Researcher: The target is an excisionase from Gilliamella, possibly just one domain of it: MQTKLVKASIWAKTQFADNSIPNRKTLKKWIEDGKIRGLVDESGSLWVYENEIFGVPPSIMKDVAILVKASA

The starting design is a 73-residue minibinder: SSMDKMNPKLQKFVLKVVKEMLRKNAGKSSKEKREALFKLYKEKQKTDTYKELRKYYSKKNLDSVFKQVAEMI

Where do they meet?

Modeller: Binder helices 1 and 4 lie against a largely hydrophobic stretch of the target, from I53 to S71. The end of binder helix 3 and the following loop hydrogen-bond to target T14, Q15, A17 and S20. These structures, and the effect of every substitution, are inferred by computation rather than measured.

Researcher: What happens with M3K, L22N and I73M in the binder?

Modeller: Computed binding goes down sharply, so the start remains the working design. Binder M3 rests on target F16 and L22 on target L67 and S71, while I73 grazes target V68. The candidate cannot be placed reliably. Making two hydrophobic contacts polar is a plausible cause, though no substitution is isolated.

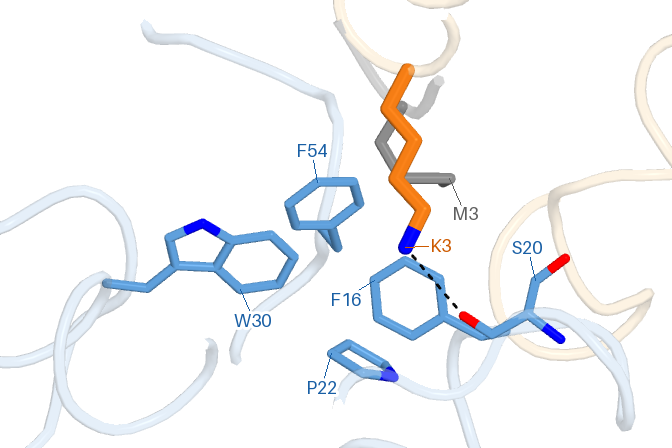
M3K near target F16 and F54, with the old side chain gray, the new one orange and target residues blue. Throughout, dashed lines are the polar contacts of just the one model drawn; the text follows the consensus of the predictions, so the two can differ.

Researcher: And L10Y with Q11S?

Modeller: Predicted affinity increases, and both are kept. Binder Y10 retains leucine's contact with target G55 and adds V56. Binder S11 still meets target I60 but gives up glutamine's hydrogen bond to D63. The ring's wider reach may outweigh that loss.

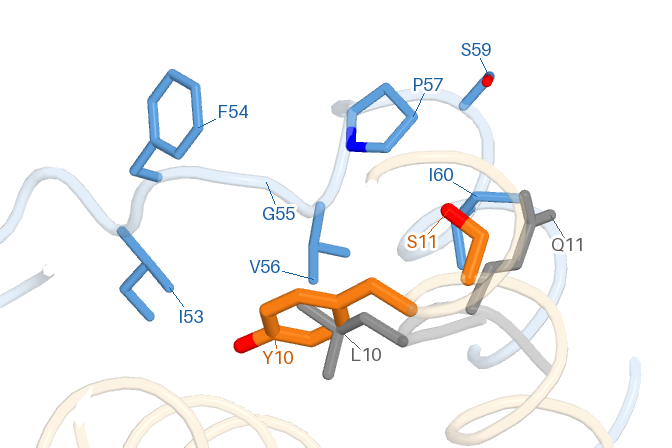
L10Y and Q11S beside target G55, V56 and I60.

Researcher: What about K12L alone?

Modeller: It is favored by the calculation and joins the working design. Neither lysine nor leucine touches the target consistently here, so the contacts don't explain the gain.

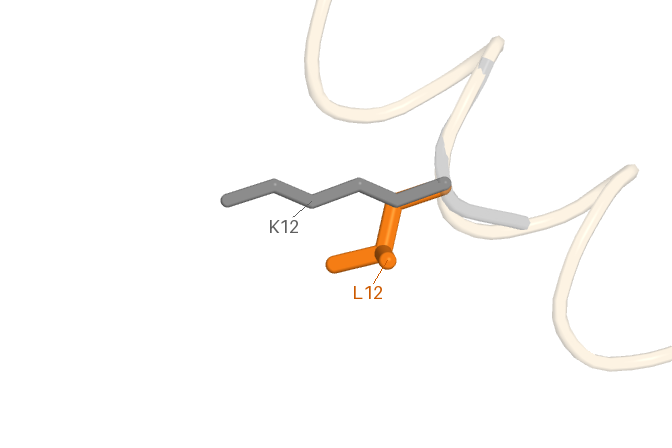
K12L, with no target residue near enough to draw.

Researcher: How do L15M, L22A and Y57L fare?

Modeller: Computed binding goes up, and all three carry forward. Binder M15 reaches target D63 and L67 as well as I60, and binder L57 adds target F16 to F54. The small A22 only brushes the target, but binder V18 now meets target L67, while binder G27 and K33 hydrogen-bond to target S71. Shrinking position 22 may let its neighbors settle closer.

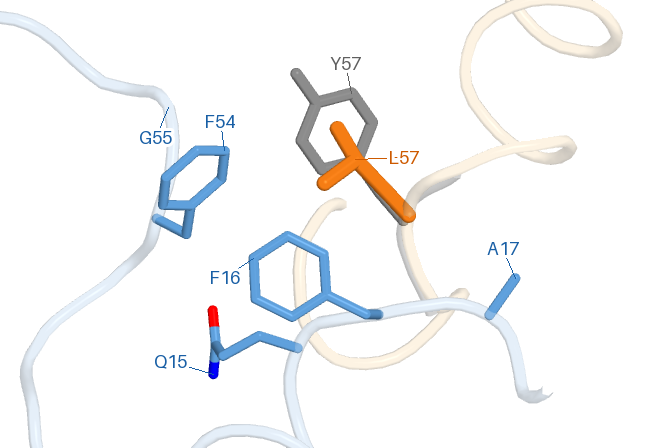
Y57L beside target F16 and F54.

Researcher: What do V18E and G27H do?

Modeller: They are strongly disfavored and dropped, with no dependable model of the complex. Binder V18 sits against target V64 and L67, an awkward place for a charge. Binder G27 shares a backbone hydrogen bond with target S71, which may need glycine's flexibility. Either substitution could be responsible.

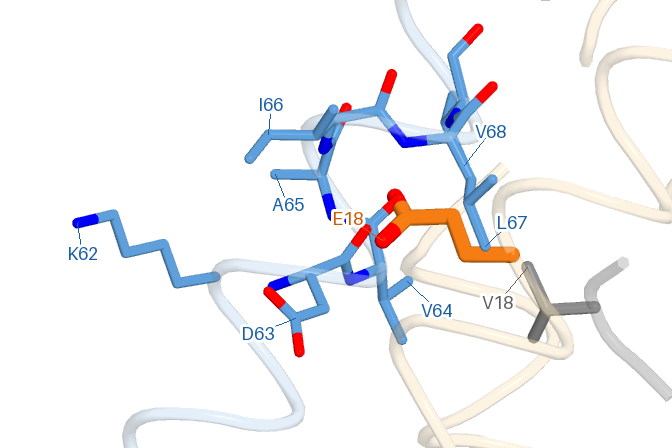
V18E laid onto the earlier design's pose, near target V64 and L67.

Researcher: And A22L with S64Y?

Modeller: Predicted affinity decreases greatly, so the working design stands. Binder L22 presses on target L67 and S71, but binder V18 loses target V64 and L67, and binder G27 loses its hydrogen bond. Leucine may act as a wedge. Binder Y64 meets target I53 as serine does, and its share is unknown.

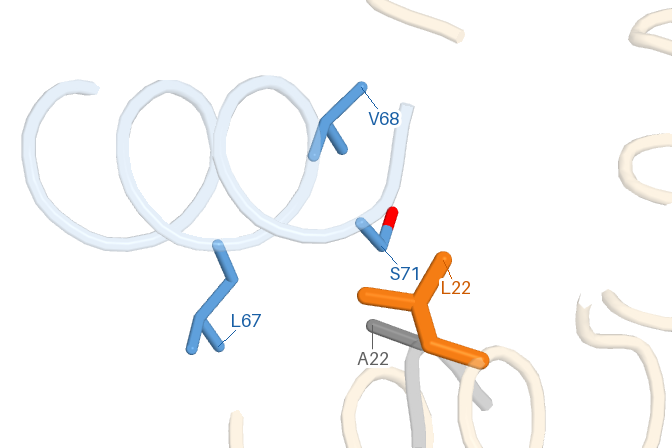
A22L beside target L67, V68 and S71.

Researcher: Suppose the candidate has Y10A and Q68M.

Modeller: That is expected to hurt, and neither is kept. Binder M68 adds target I53 and V56 to M61, but A10 loses tyrosine's hold on target G55 and V56. Removing the ring probably costs more than methionine offers.

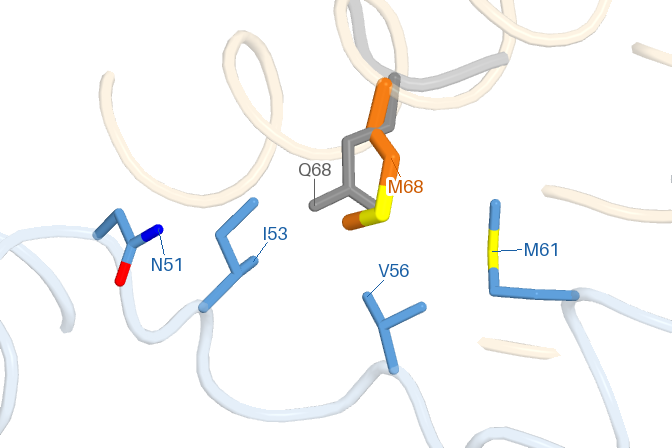
Q68M near target I53, V56 and M61.

Researcher: What about Y10F with M15I?

Modeller: Computed binding goes down, and the pair is set aside. Binder F10, lacking tyrosine's hydroxyl, keeps target G55 but loses V56. The shorter, branched I15 keeps target D63 and L67 but loses I60. Either loss of reach may matter.

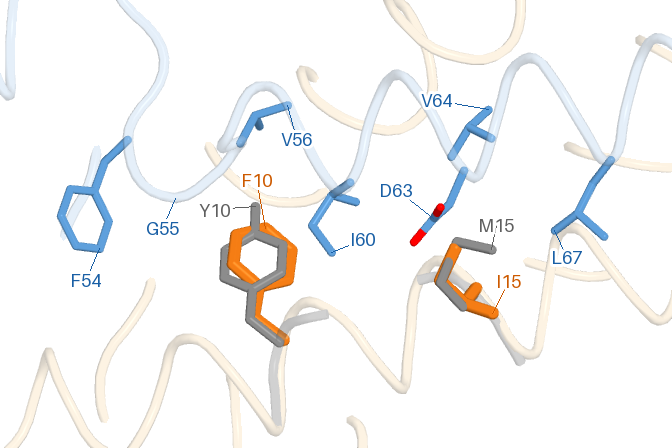
Y10F and M15I with target G55, V56, I60, D63 and L67.

Researcher: And R54Y by itself?

Modeller: The calculation strongly disfavors it, so binder R54 stays. Both side chains merely skim target A17, leaving the drop unexplained by contacts.

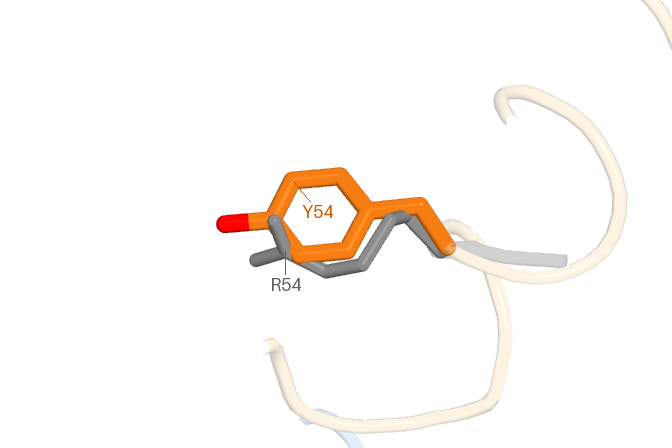
R54Y, with no target residue within drawing distance.

Researcher: How does A22L do alongside S58D?

Modeller: Predicted affinity decreases steeply, and both are discarded. Leucine again comes with the loss of binder V18 and G27 contacts. Binder D58 lies against target T14, Q15 and F16 and keeps its backbone bond to Q15, but serine's side-chain bonds to the target backbone vanish. Aspartate cannot donate hydrogen bonds as a hydroxyl does, which may add to the damage.

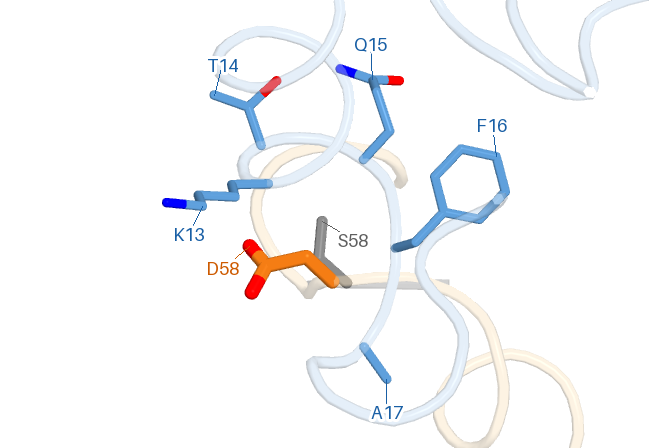
S58D beside target T14, Q15 and F16.

Researcher: What comes of M3V and K60N?

Modeller: Computed binding goes far down, leaving the working design unchanged. Binder M3 spans target F16 and F54, and binder K60 leans on target T14. Shorter side chains might fall short of these partners, but the candidate's placement is too uncertain to tell.

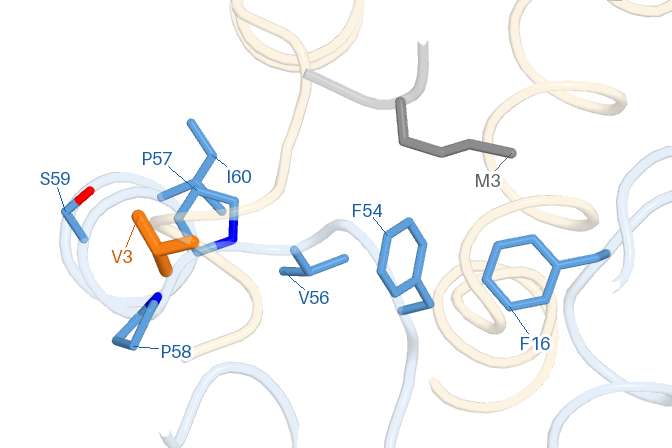
M3V laid onto the earlier design's pose, near target F16 and F54.

Researcher: And A26I, N61G and V65F together?

Modeller: They are expected to hurt badly and are not adopted. Glycine removes binder N61's hydrogen bonds to target Q15 and the F54 backbone, and may loosen helix 4. That seems a likely cause, though it isn't isolated. Binder position 26 stays peripheral, while F65 adds target I53 and M61 to V56, possibly crowding them.

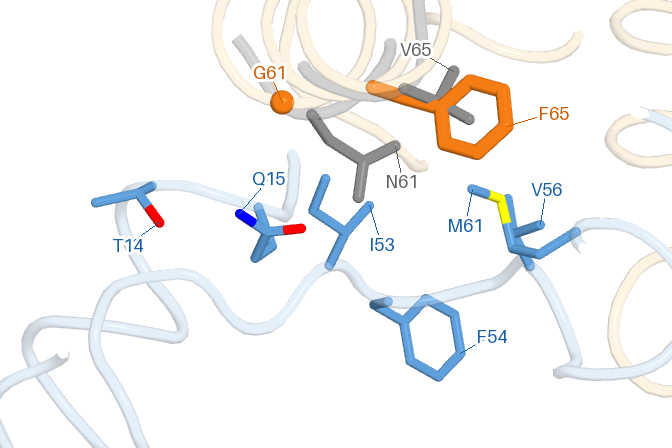
N61G and V65F with target Q15, I53, F54, V56 and M61.

Researcher: What about L57Y with V65I?

Modeller: Predicted affinity increases, and both enter the working design. Binder I65 adds target I53 to V56, so its extra carbon may fill hydrophobic space. The restored Y57 keeps target F54 but gives up F16, and binder M72 loses target V64. The two substitutions' contributions can't be separated.

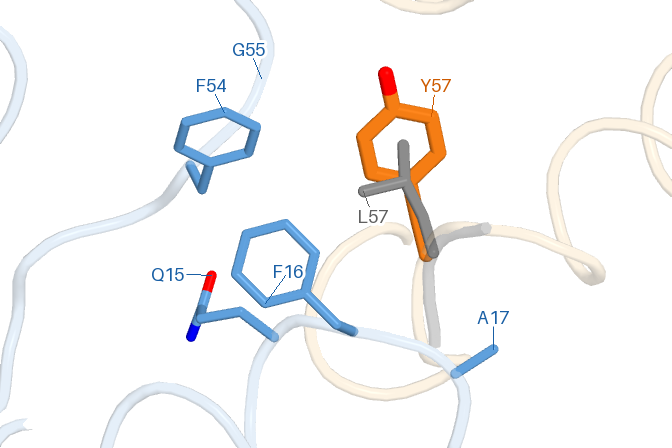
L57Y beside target F16 and F54.

Researcher: How do Y10H and S64I fare?

Modeller: They are heavily disfavored, and neither carries forward. Binder H10 meets target G55 but misses V56, while I64 touches target I53 as before. Binder K60 also loses target T14, although other contacts appear. Losing tyrosine's reach again fits the result, but bulk at position 64 could contribute.

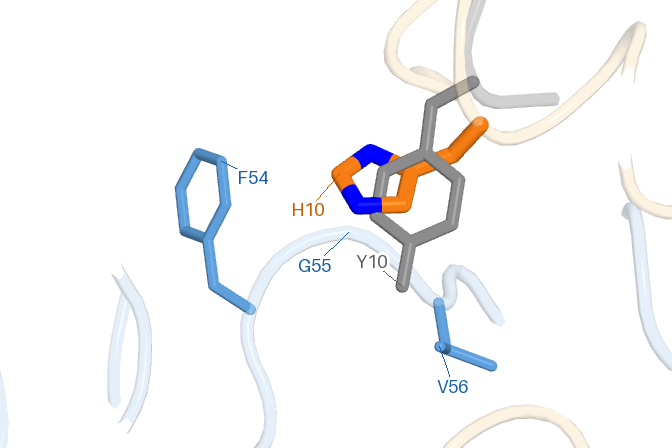
Y10H near target F54, G55 and V56.

Researcher: And M15L, L62I and V69I?

Modeller: Computed binding goes up, and all three are kept. Binder I69 adds target M61 to V64, plausibly improving the hydrophobic fit. Binder L15 keeps only target I60, giving up D63 and L67, which suggests those contacts are dispensable for it. Position 62 has no lasting target contact either way, and no single substitution can take the credit.

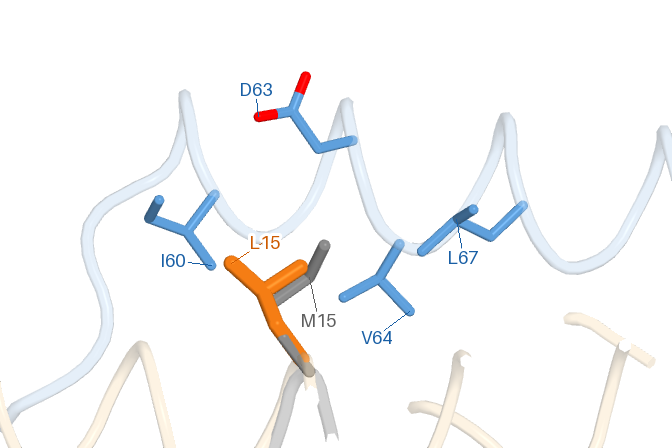
M15L with target I60, D63, V64 and L67.

Researcher: What happens with A22L and F38L?

Modeller: Predicted affinity decreases, so the working design holds. Binder L22 gains firmer contact with target L67 and S71, but binder V18 loses L67, and binder G27 and K33 lose hydrogen bonds to S71. This fits the wedge idea. Position 38 has no persistent target contact with either residue, though it could affect the binder's fold.

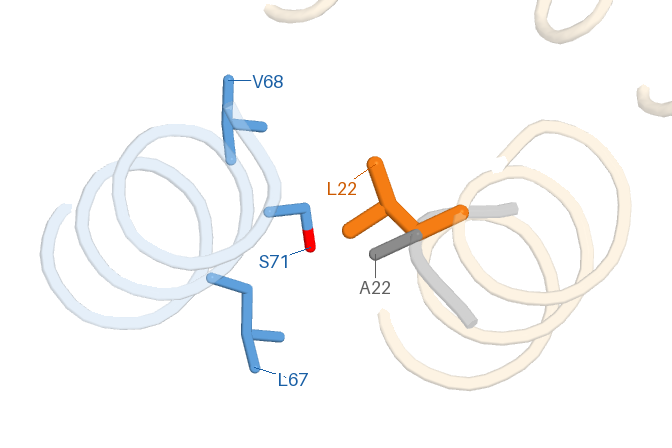
A22L near target L67, V68 and S71.

Researcher: Which design comes out best overall?

Modeller: The one carrying L10Y, Q11S, K12L, L22A, L62I, V65I and V69I. Its interface is confidently modelled, and its computed binding is far above the start's: SSMDKMNPKYSLFVLKVVKEMARKNAGKSSKEKREALFKLYKEKQKTDTYKELRKYYSKKNIDSIFKQIAEMI

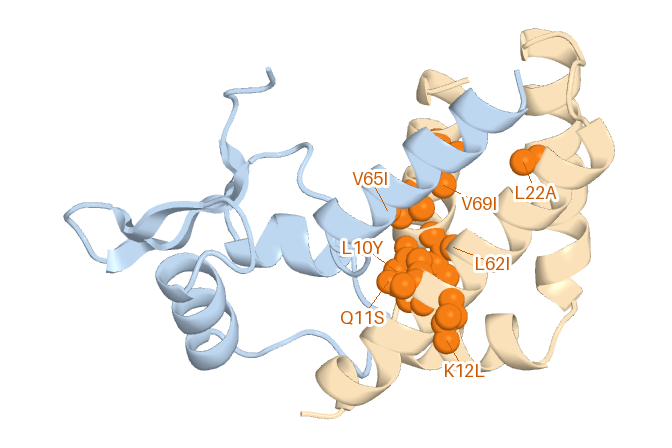
The final complex, with the target pale blue, the binder pale orange and side chains that differ from the start as orange spheres.

Researcher: So what does this target want from a binder?

Modeller: The predictions favor well-sized, mostly hydrophobic side chains along its nonpolar stretch. Binder M3 covers target F16 and F54, Y10 reaches target G55 and V56, L15 meets target I60, and V18 lies on target V64 and L67. Isoleucines at binder 65 and 69 cover target I53, V56, M61 and V64.

They also favor hydrogen bonds around that core: binder S58 and N61 near target Q15, and binder G27 and K33 at target S71, apparently helped by a small residue at binder 22.

Disfavored candidates put charge at binder 3 or 18, add bulk at 22 or 64, replace Y10 or R54, or remove the hydrogen-bonding side chains at 58 or 61. Except for R54Y, those substitutions come in combinations, so each warning is an inference.